# Substitutions in a minibinder against an HTH arsR-type domain-containing protein

The target is a bacterial HTH arsR-type domain-containing protein.

Target sequence: MDAIQTVKALGALAHETRLSVFRMLVQAGPEGLTPGVIAETLEMPAPPLSFHLKELTQAGLIVARPEGRKIHYSANFTAMNELVGYLTENCCGGQACEVDAAGAACC

Starting binder sequence: GLIKNKLLNRSMEFLDKNGIDSERFAKGFYEGVEGEYAPRFTSAEDIADFLIHIFWFRIEELGDAGEVSDKRAIRLRKEFEELLESVVANQ

Backbone model:
């Protein structure tokens, strides 16, 4: 992931609803969720939700997968890991950042 | 603007041809663009992508209600996406 893609991803996440949707999909895992379930959970009308899903999809943070009559949205875990990796690379003067079982990170 | 109306009108024609309530679709679109979640579009592709996501949601609703089979839903999704991509390409 380069700086241009990182800025696009951060811009897409810089909205309370889109951040909530992204976190829901990360927690749902590879199976993802349908827009109906997302809309019900957020108590949100379909057209505004559809816009936010479009924004996240265009940023590469989520993936829409057709499955019969439904579309399943899931987090793009590769993109998520690359975003975190870009933000944290060369931290602490170039030392690798580690997170152990106690949740401690470098620096 | 003018491309927004063209994309919406072509979407409604498609829905009418396929027996899907186009007035409900248009109402949902306008509520989305004029409500508290009013989006800001940057291109014709933006508007088309938004309409496609609304359409995907609508097909799920019809499928859950038993009004659209899986086979029909797959075909309509492909045809709708191709329609809007064509409208955008001809701008």
């Amino acid at each position: 992931m380069d700086a241009i893609q990182t800025v696009k991803a951060l811009g897409a996440l810089a909205h309370e609803t889109r951040l909530s949707v992204f976190r829901m999909l990360v927690q749902a895992g590879p199976e993802g969720l349908t827009p109906g379930v997302i809309a019900e959970t957020l108590e949100m009308p379909a057209p505004p939700l559809s816009f936010h899903l479009k924004e996240l999809t265009q940023a590469g943070l989520i993936v829409a997968r057709p499955e019969g009559r439904k579309i399943h949205y899931s987090a793009n875990f590769t993109a998520m890991n690359e975003l975190v990796g870009y933000l944290t690379e060369n931290c602490c003067g170039g030392q690798a950042c580690e997170v152990d079982a106690a949740g401690a990170a470098c620096c | 603007g003018l491309i927004k109306n063209k994309l919406l009108n072509r979407s409604m024609e498609f829905l009418d041809k396929n027996g899907i309530d186009s007035e409900r679709f248009a109402k949902g679109f306008y509520e989305g663009v004029e409500g508290e979640y009013a989006p800001r579009f940057t291109s014709a592709e933006d508007i088309a992508d938004f309409l496609i996501h609304i359409f995907w949601f609508r097909i799920e609703e019809l499928g859950d209600a038993g009004e659209v089979s899986d086979k029909r839903a797959i075909r309509l999704r492909k045809e709708f996406e191709e329609l809007l991509e064509s409208v955008v390409a001809n701008q």

Every structure and outcome here is a computed prediction, not a laboratory measurement.

## Round 1: Arg77→Lys

Would passing over the binder substitution Arg77→Lys mean missing a better design?

Result: No, predicted binding declines sharply, and the starting design remains the current lead. Arg77 hydrogen-bonds to the backbone of target Gly68 and rests against Ile71. Lysine keeps the charge, so arginine's reach and guanidinium group may be what matters, but the variant cannot be placed reliably enough to compare contacts.

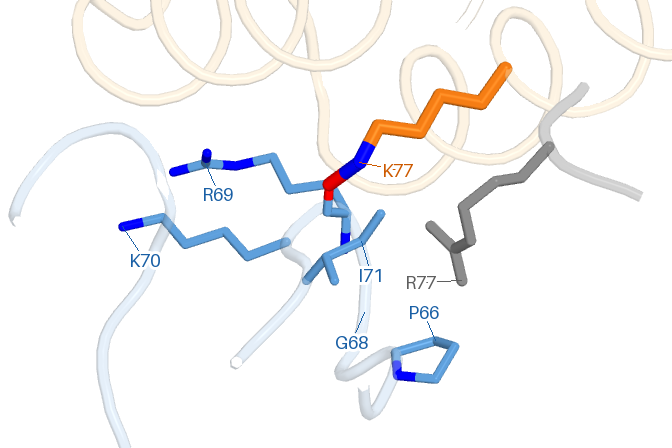
Arg77→Lys, with the old side chain gray, the new one orange, and target residues, including Gly68 and Ile71, blue. The close-ups each come from a single predicted structure, whose polar contacts are dashed; a bond that most other predictions lack is treated as absent in the text.

## Round 2: Asp49→Gly

Is Asp49→Gly an upgrade?

Result: Yes, a large predicted upgrade, and it becomes the current lead. In binder helix 3, Asp49 lies against target Lys54 and hydrogen-bonds to Gln58, whereas glycine only grazes them. Binder Tyr37 now meets target His52 and binder His53 meets Thr57, though some other contacts lapse. Removing the side chain may let the helix settle more favorably.

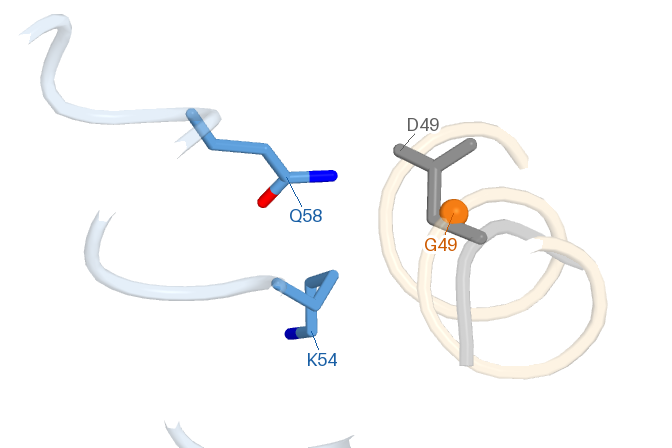
Asp49→Gly beside target Lys54 and Gln58.

## Round 3: Glu60→Leu

Would Glu60→Leu likely compromise the binder's hold on the target?

Result: Yes, the modelled hold weakens greatly, so Glu60 stays. This helix 3 glutamate hydrogen-bonds to target Thr34, touches Pro35 and forms a salt bridge with Lys70. Leucine retains only the Pro35 contact, suggesting that nonpolar bulk cannot replace the carboxylate.

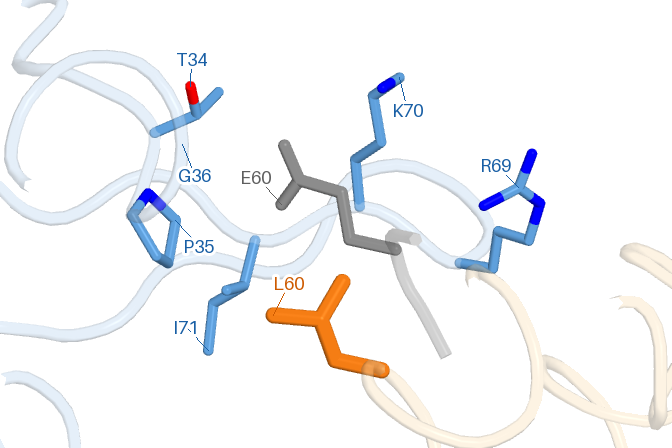
Glu60→Leu near target Thr34, Pro35 and Lys70.

## Round 4: Ile74→Leu

Does Ile74→Leu help or harm binding?

Result: It harms predicted binding and is set aside. Ile74, in binder helix 4, sits against target Gly68, which leucine scarcely reaches. Binder Phe57 also loses target Gly36. Isoleucine's branching near the backbone probably fits this target loop better.

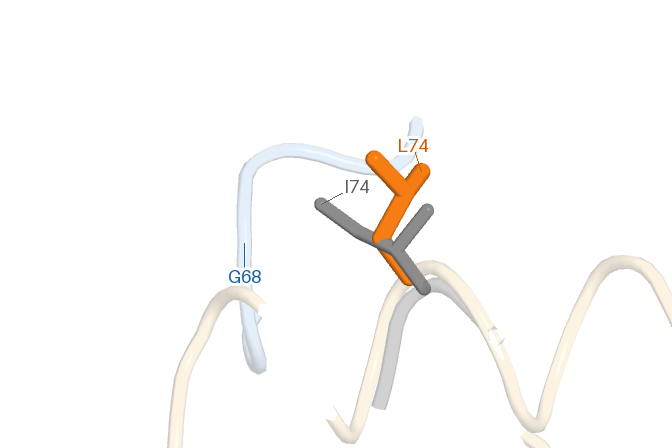
Ile74→Leu opposite target Gly68.

## Round 5: Arg40→Ser

Is the interaction likely to be reinforced by Arg40→Ser?

Result: Yes, it is predicted to be reinforced, and Ser40 joins the current lead. Arginine in this binder loop has no steady partner, while serine touches target Phe51. Backbone-mediated hydrogen bonds also appear between binder Glu45 and target Gln58, and binder Glu60 and target Gly36. The smaller residue may let the surrounding surfaces fit more closely.

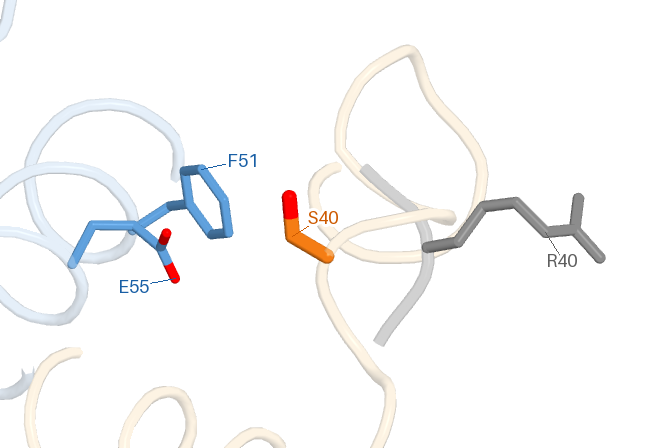
Arg40→Ser near target Phe51 and Glu55.

## Round 6: Asp46→Asn

Would dropping Asp46→Asn from the panel mean missing a better binder?

Result: No, it is expected to bind about the same, so Asp46 stays. Both side chains only skim target Lys54 and Gln58, and the negative charge at this helix 3 position appears dispensable.

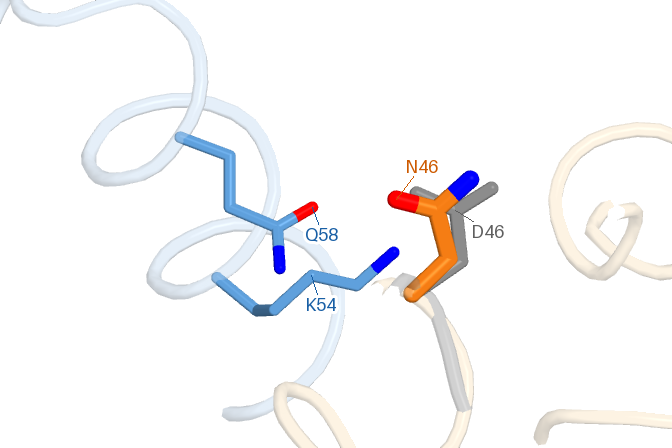
Asp46→Asn beside target Lys54 and Gln58.

## Round 7: Asp70→Gln

Does Asp70→Gln count as an upgrade?

Result: No, it is a predicted sidegrade and is not kept. In binder helix 4, glutamine trades the salt bridge with target Arg69 for packing against Gly68 and Arg69. Elsewhere, the backbone of binder Val68 gains a hydrogen bond to that arginine, while binder Asp64 loses its salt bridge to it. Gains and losses may cancel.

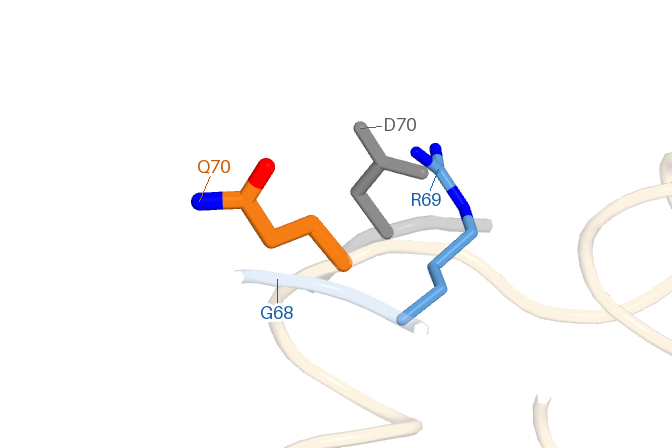
Asp70→Gln with target Gly68 and Arg69.

## Round 8: Glu36→Gln

Is Glu36→Gln likely to compromise the binder's hold?

Result: Unlikely; the computed hold is about the same, and the current lead stands. Glu36, in a binder loop, only brushes target His15, and glutamine finds no lasting partner. There seems to be little here to lose.

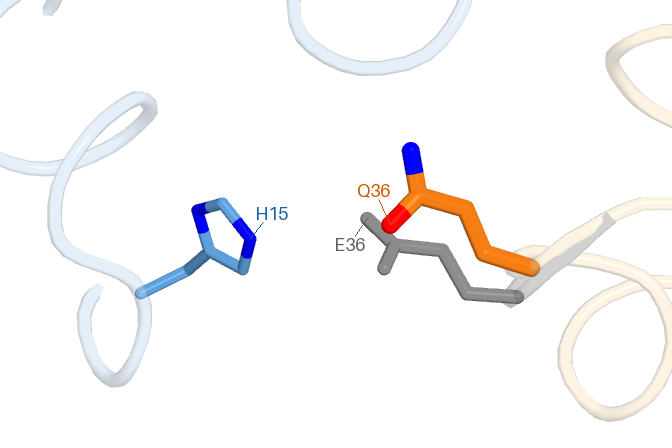
Glu36→Gln near target His15.

## Round 9: Ile54→Gln

Put plainly, does Ile54→Gln help or harm binding?

Result: Neither, by prediction, and it is not adopted. In the current lead, Ile54 of helix 3 hardly reaches target Ser50, and glutamine does no more. Binder Phe57 regains target Gly36 without evident benefit.

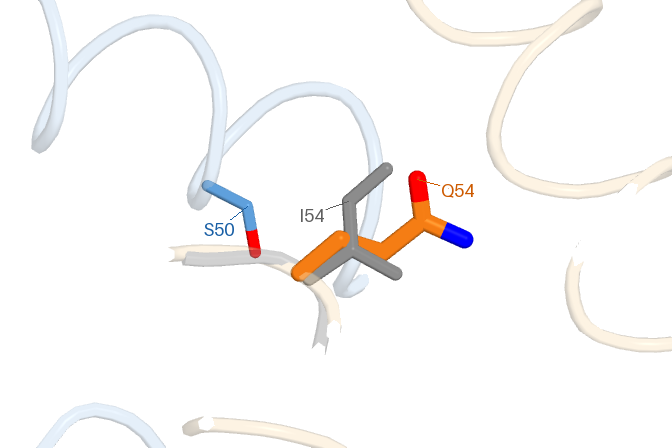
Ile54→Gln opposite target Ser50.

## Round 10: Ile54→Met

Is Ile54→Met likely to reinforce the interaction?

Result: Yes, the modelled interaction strengthens, and Met54 enters the current lead. Methionine settles against target Ser50, which isoleucine only grazes. Its flexible, nonpolar chain plausibly closes a gap that isoleucine and glutamine leave open.

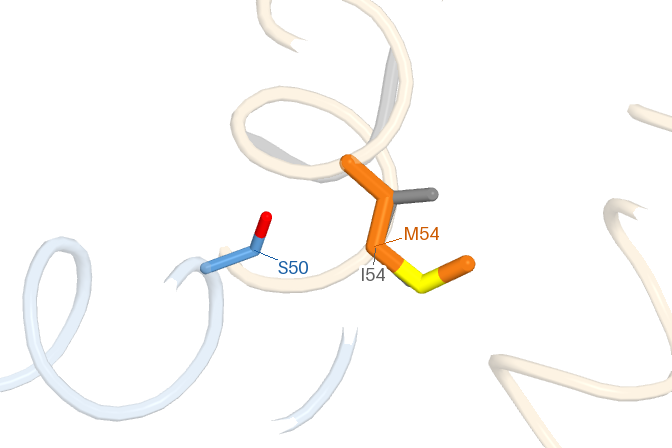
Ile54→Met opposite target Ser50.

## Round 11: Tyr37→Glu

Would leaving out Tyr37→Glu mean missing a better binder?

Result: No, predicted binding is about the same, and Tyr37 stays. This binder loop residue lies against target Pro48, Phe51 and His52 and hydrogen-bonds to His52. Glutamate keeps none of that, and binder Asp46 comes near the like-charged target Glu55. The contacts do not explain why this costs so little.

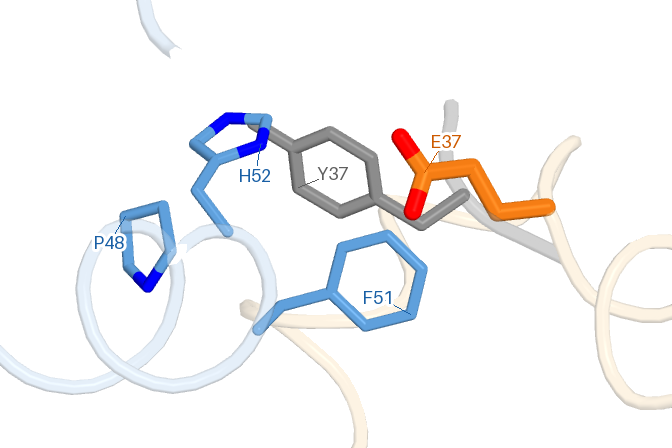
Tyr37→Glu with target Pro48, Phe51 and His52.

## Round 12: Tyr37→Phe

Is Tyr37→Phe an upgrade?

Result: No, the prediction is more of a sidegrade, leaving the current lead unchanged. Phenylalanine preserves the ring contacts with target Pro48, Phe51 and His52 but loses the hydrogen bond, which apparently contributes little.

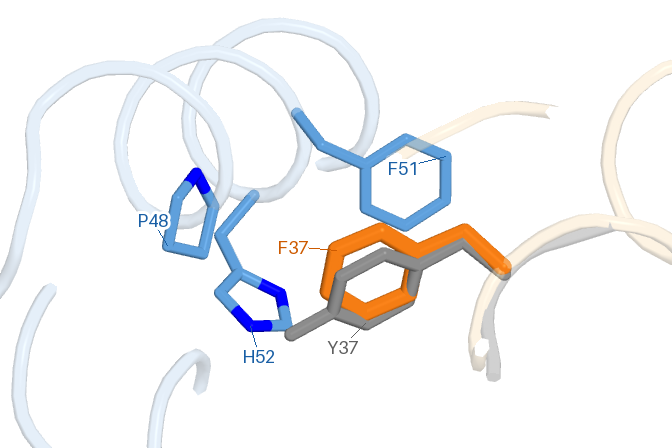
Tyr37→Phe with target Pro48, Phe51 and His52.

## Round 13: Met54→Leu

Would Met54→Leu likely loosen the binder's hold?

Result: Unlikely; the expected hold stays about the same, and Met54 is retained. Leucine keeps the contact with target Ser50 and adds Pro47. Either nonpolar side chain seems adequate, provided it reaches Ser50.

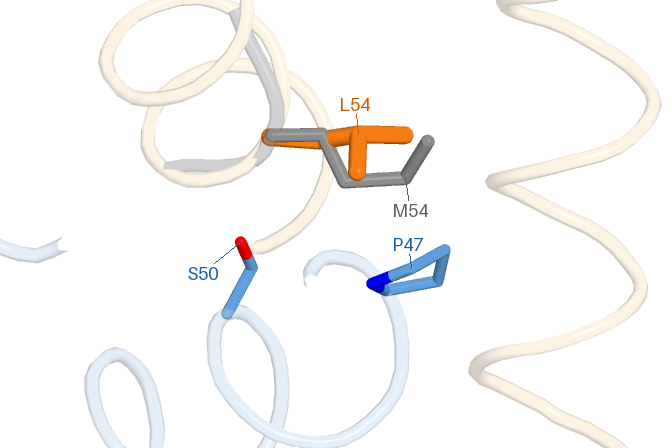
Met54→Leu beside target Pro47 and Ser50.

## Round 14: His53→Ala

Does His53→Ala help binding or harm it?

Result: It harms predicted binding severely, so His53 stays. From binder helix 3, histidine nestles among target Ser50, Lys54, Thr57 and Tyr73 and hydrogen-bonds to Tyr73. Alanine reaches only Ser50. The ring probably supplies both shape and a polar anchor, and a new salt bridge from binder Asp46 to target Lys54 does not compensate.

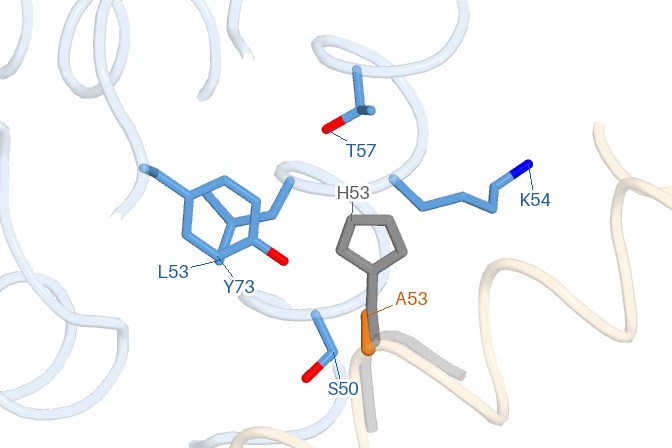
His53→Ala among target Ser50, Lys54, Thr57 and Tyr73.

## Round 15: Phe50→Tyr

Is the interaction likely to be strengthened by Phe50→Tyr?

Result: No, the computed interaction is left much as it is, and Phe50 stays. Either ring on binder helix 3 leans against target Ser50 and Phe51, so the hydroxyl seems merely tolerated. New contacts elsewhere, including binder Val33 with target Phe51, bring no clear gain.

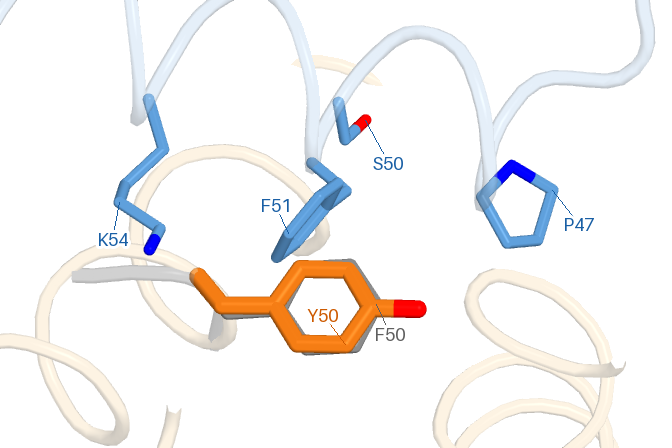
Phe50→Tyr near target Ser50 and Phe51.

## Round 16: Asp46→Met

Would dropping Asp46→Met mean missing a better binder?

Result: No, predicted binding falls steeply, and the substitution is discarded. Methionine, like aspartate, only skims target Lys54 and Gln58, so the contacts do not explain the decline. Since asparagine is tolerated, this binder position may prefer a short polar residue.

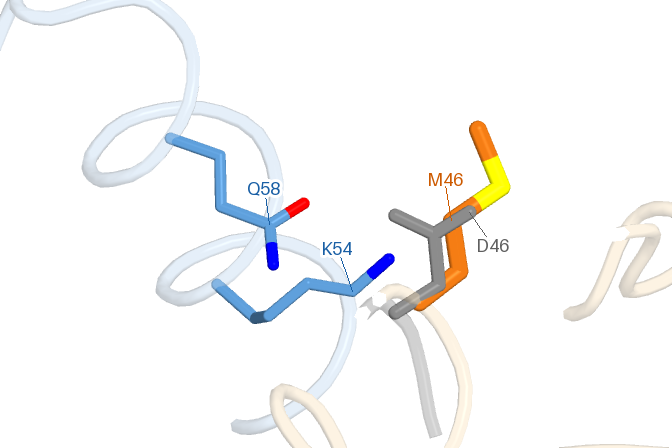
Asp46→Met beside target Lys54 and Gln58.

## Round 17: Phe41→Met

Would Phe41→Met be an upgrade?

Result: No, it is a modelled sidegrade, and Phe41 remains. Both residues reach from the binder loop to target Phe51, suggesting that a nonpolar contact suffices without an aromatic ring.

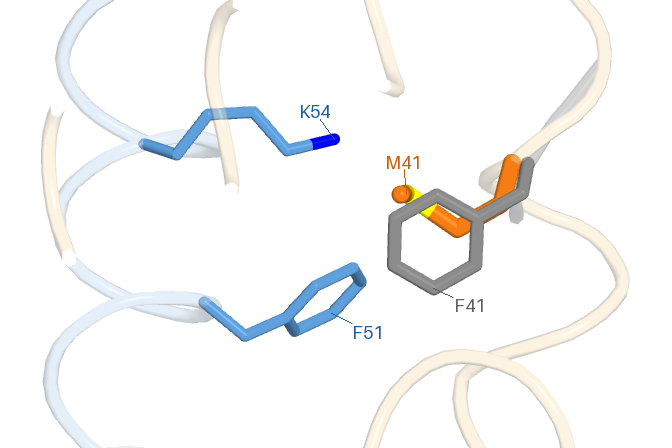
Phe41→Met near target Phe51 and Lys54.

## Round 18: Glu60→Lys

Would Glu60→Lys likely compromise the hold on the target?

Result: Yes, the predicted hold is far weaker, and Glu60 is kept. Lysine touches target Thr34 and Ile71 but gives up the hydrogen bonds to Thr34, Gly36 and Arg69 and the packing against Pro35 and Lys70. It also brings positive charge near target Arg69 and Lys70. Together with the leucine result, this points to a need for the carboxylate.

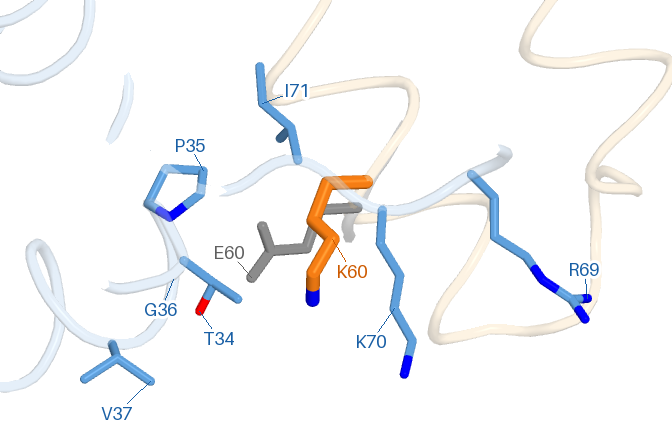
Glu60→Lys among target Thr34, Gly36, Arg69, Lys70 and Ile71.

## Round 19: Tyr37→Thr

Does Tyr37→Thr help or harm binding?

Result: Neither, really, in the prediction, and the current lead stands. Threonine gives up tyrosine's contacts with target Pro48, Phe51 and His52 and forms no steady replacements. As with glutamate, the implication is that a well-connected binder residue can still be dispensable.

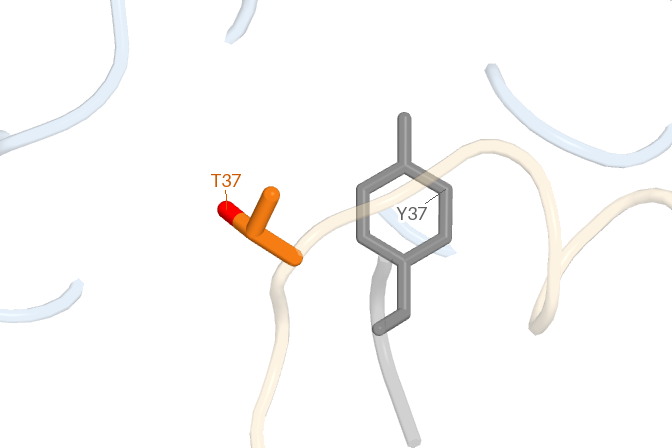
Tyr37→Thr, with the old binder laid onto the new pose and no target residue close enough to draw.

## The resulting design: Arg40→Ser/Asp49→Gly/Ile54→Met

The best design overall carries Arg40→Ser/Asp49→Gly/Ile54→Met. Its interface is modelled with confidence, and it is predicted to bind far better than the start.

Final binder sequence: GLIKNKLLNRSMEFLDKNGIDSERFAKGFYEGVEGEYAPSFTSAEDIAGFLIHMFWFRIEELGDAGEVSDKRAIRLRKEFEELLESVVANQ

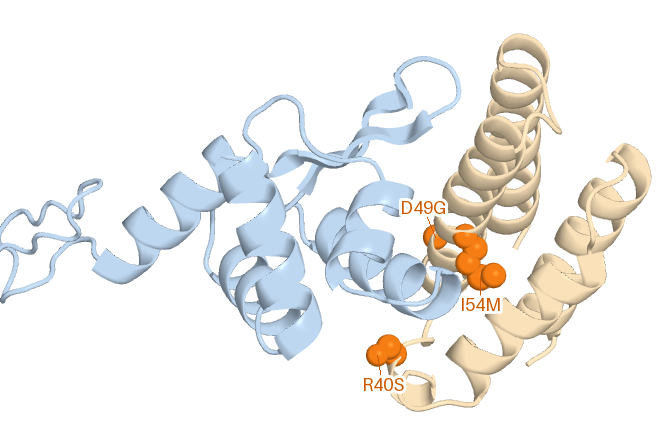
The whole final complex, with the target pale blue, the binder pale orange, and side chains that differ from the start as orange spheres.

## What this target wants from a binder

The predictions favor an interface carried by specific polar side chains on binder helices 3 and 4. His53 supplies a hydrogen-bonding ring beside target Tyr73, Glu60 a carboxylate near target Thr34, Gly36 and Lys70, and Arg77 a guanidinium group at the target backbone around Gly68. Against that same glycine, binder position 74 fares better with isoleucine than leucine. Binder Trp56 and Phe57 cover largely nonpolar patches around target Ile71 and Pro35, though no substitution tests their importance.

Around these anchors, the predictions favor glycine at binder position 49, serine at 40, and methionine or leucine at 54 to reach target Ser50. Binder positions facing target Phe51 are otherwise forgiving: 41 accepts phenylalanine or methionine, 50 accepts phenylalanine or tyrosine, and 37 tolerates every replacement tried.

In the binder, the predictions argue against trimming His53 to alanine, making position 60 nonpolar or positive, and placing methionine at 46. They also caution against assuming that similar residues are interchangeable, since both Arg77→Lys and Ile74→Leu weaken modelled binding.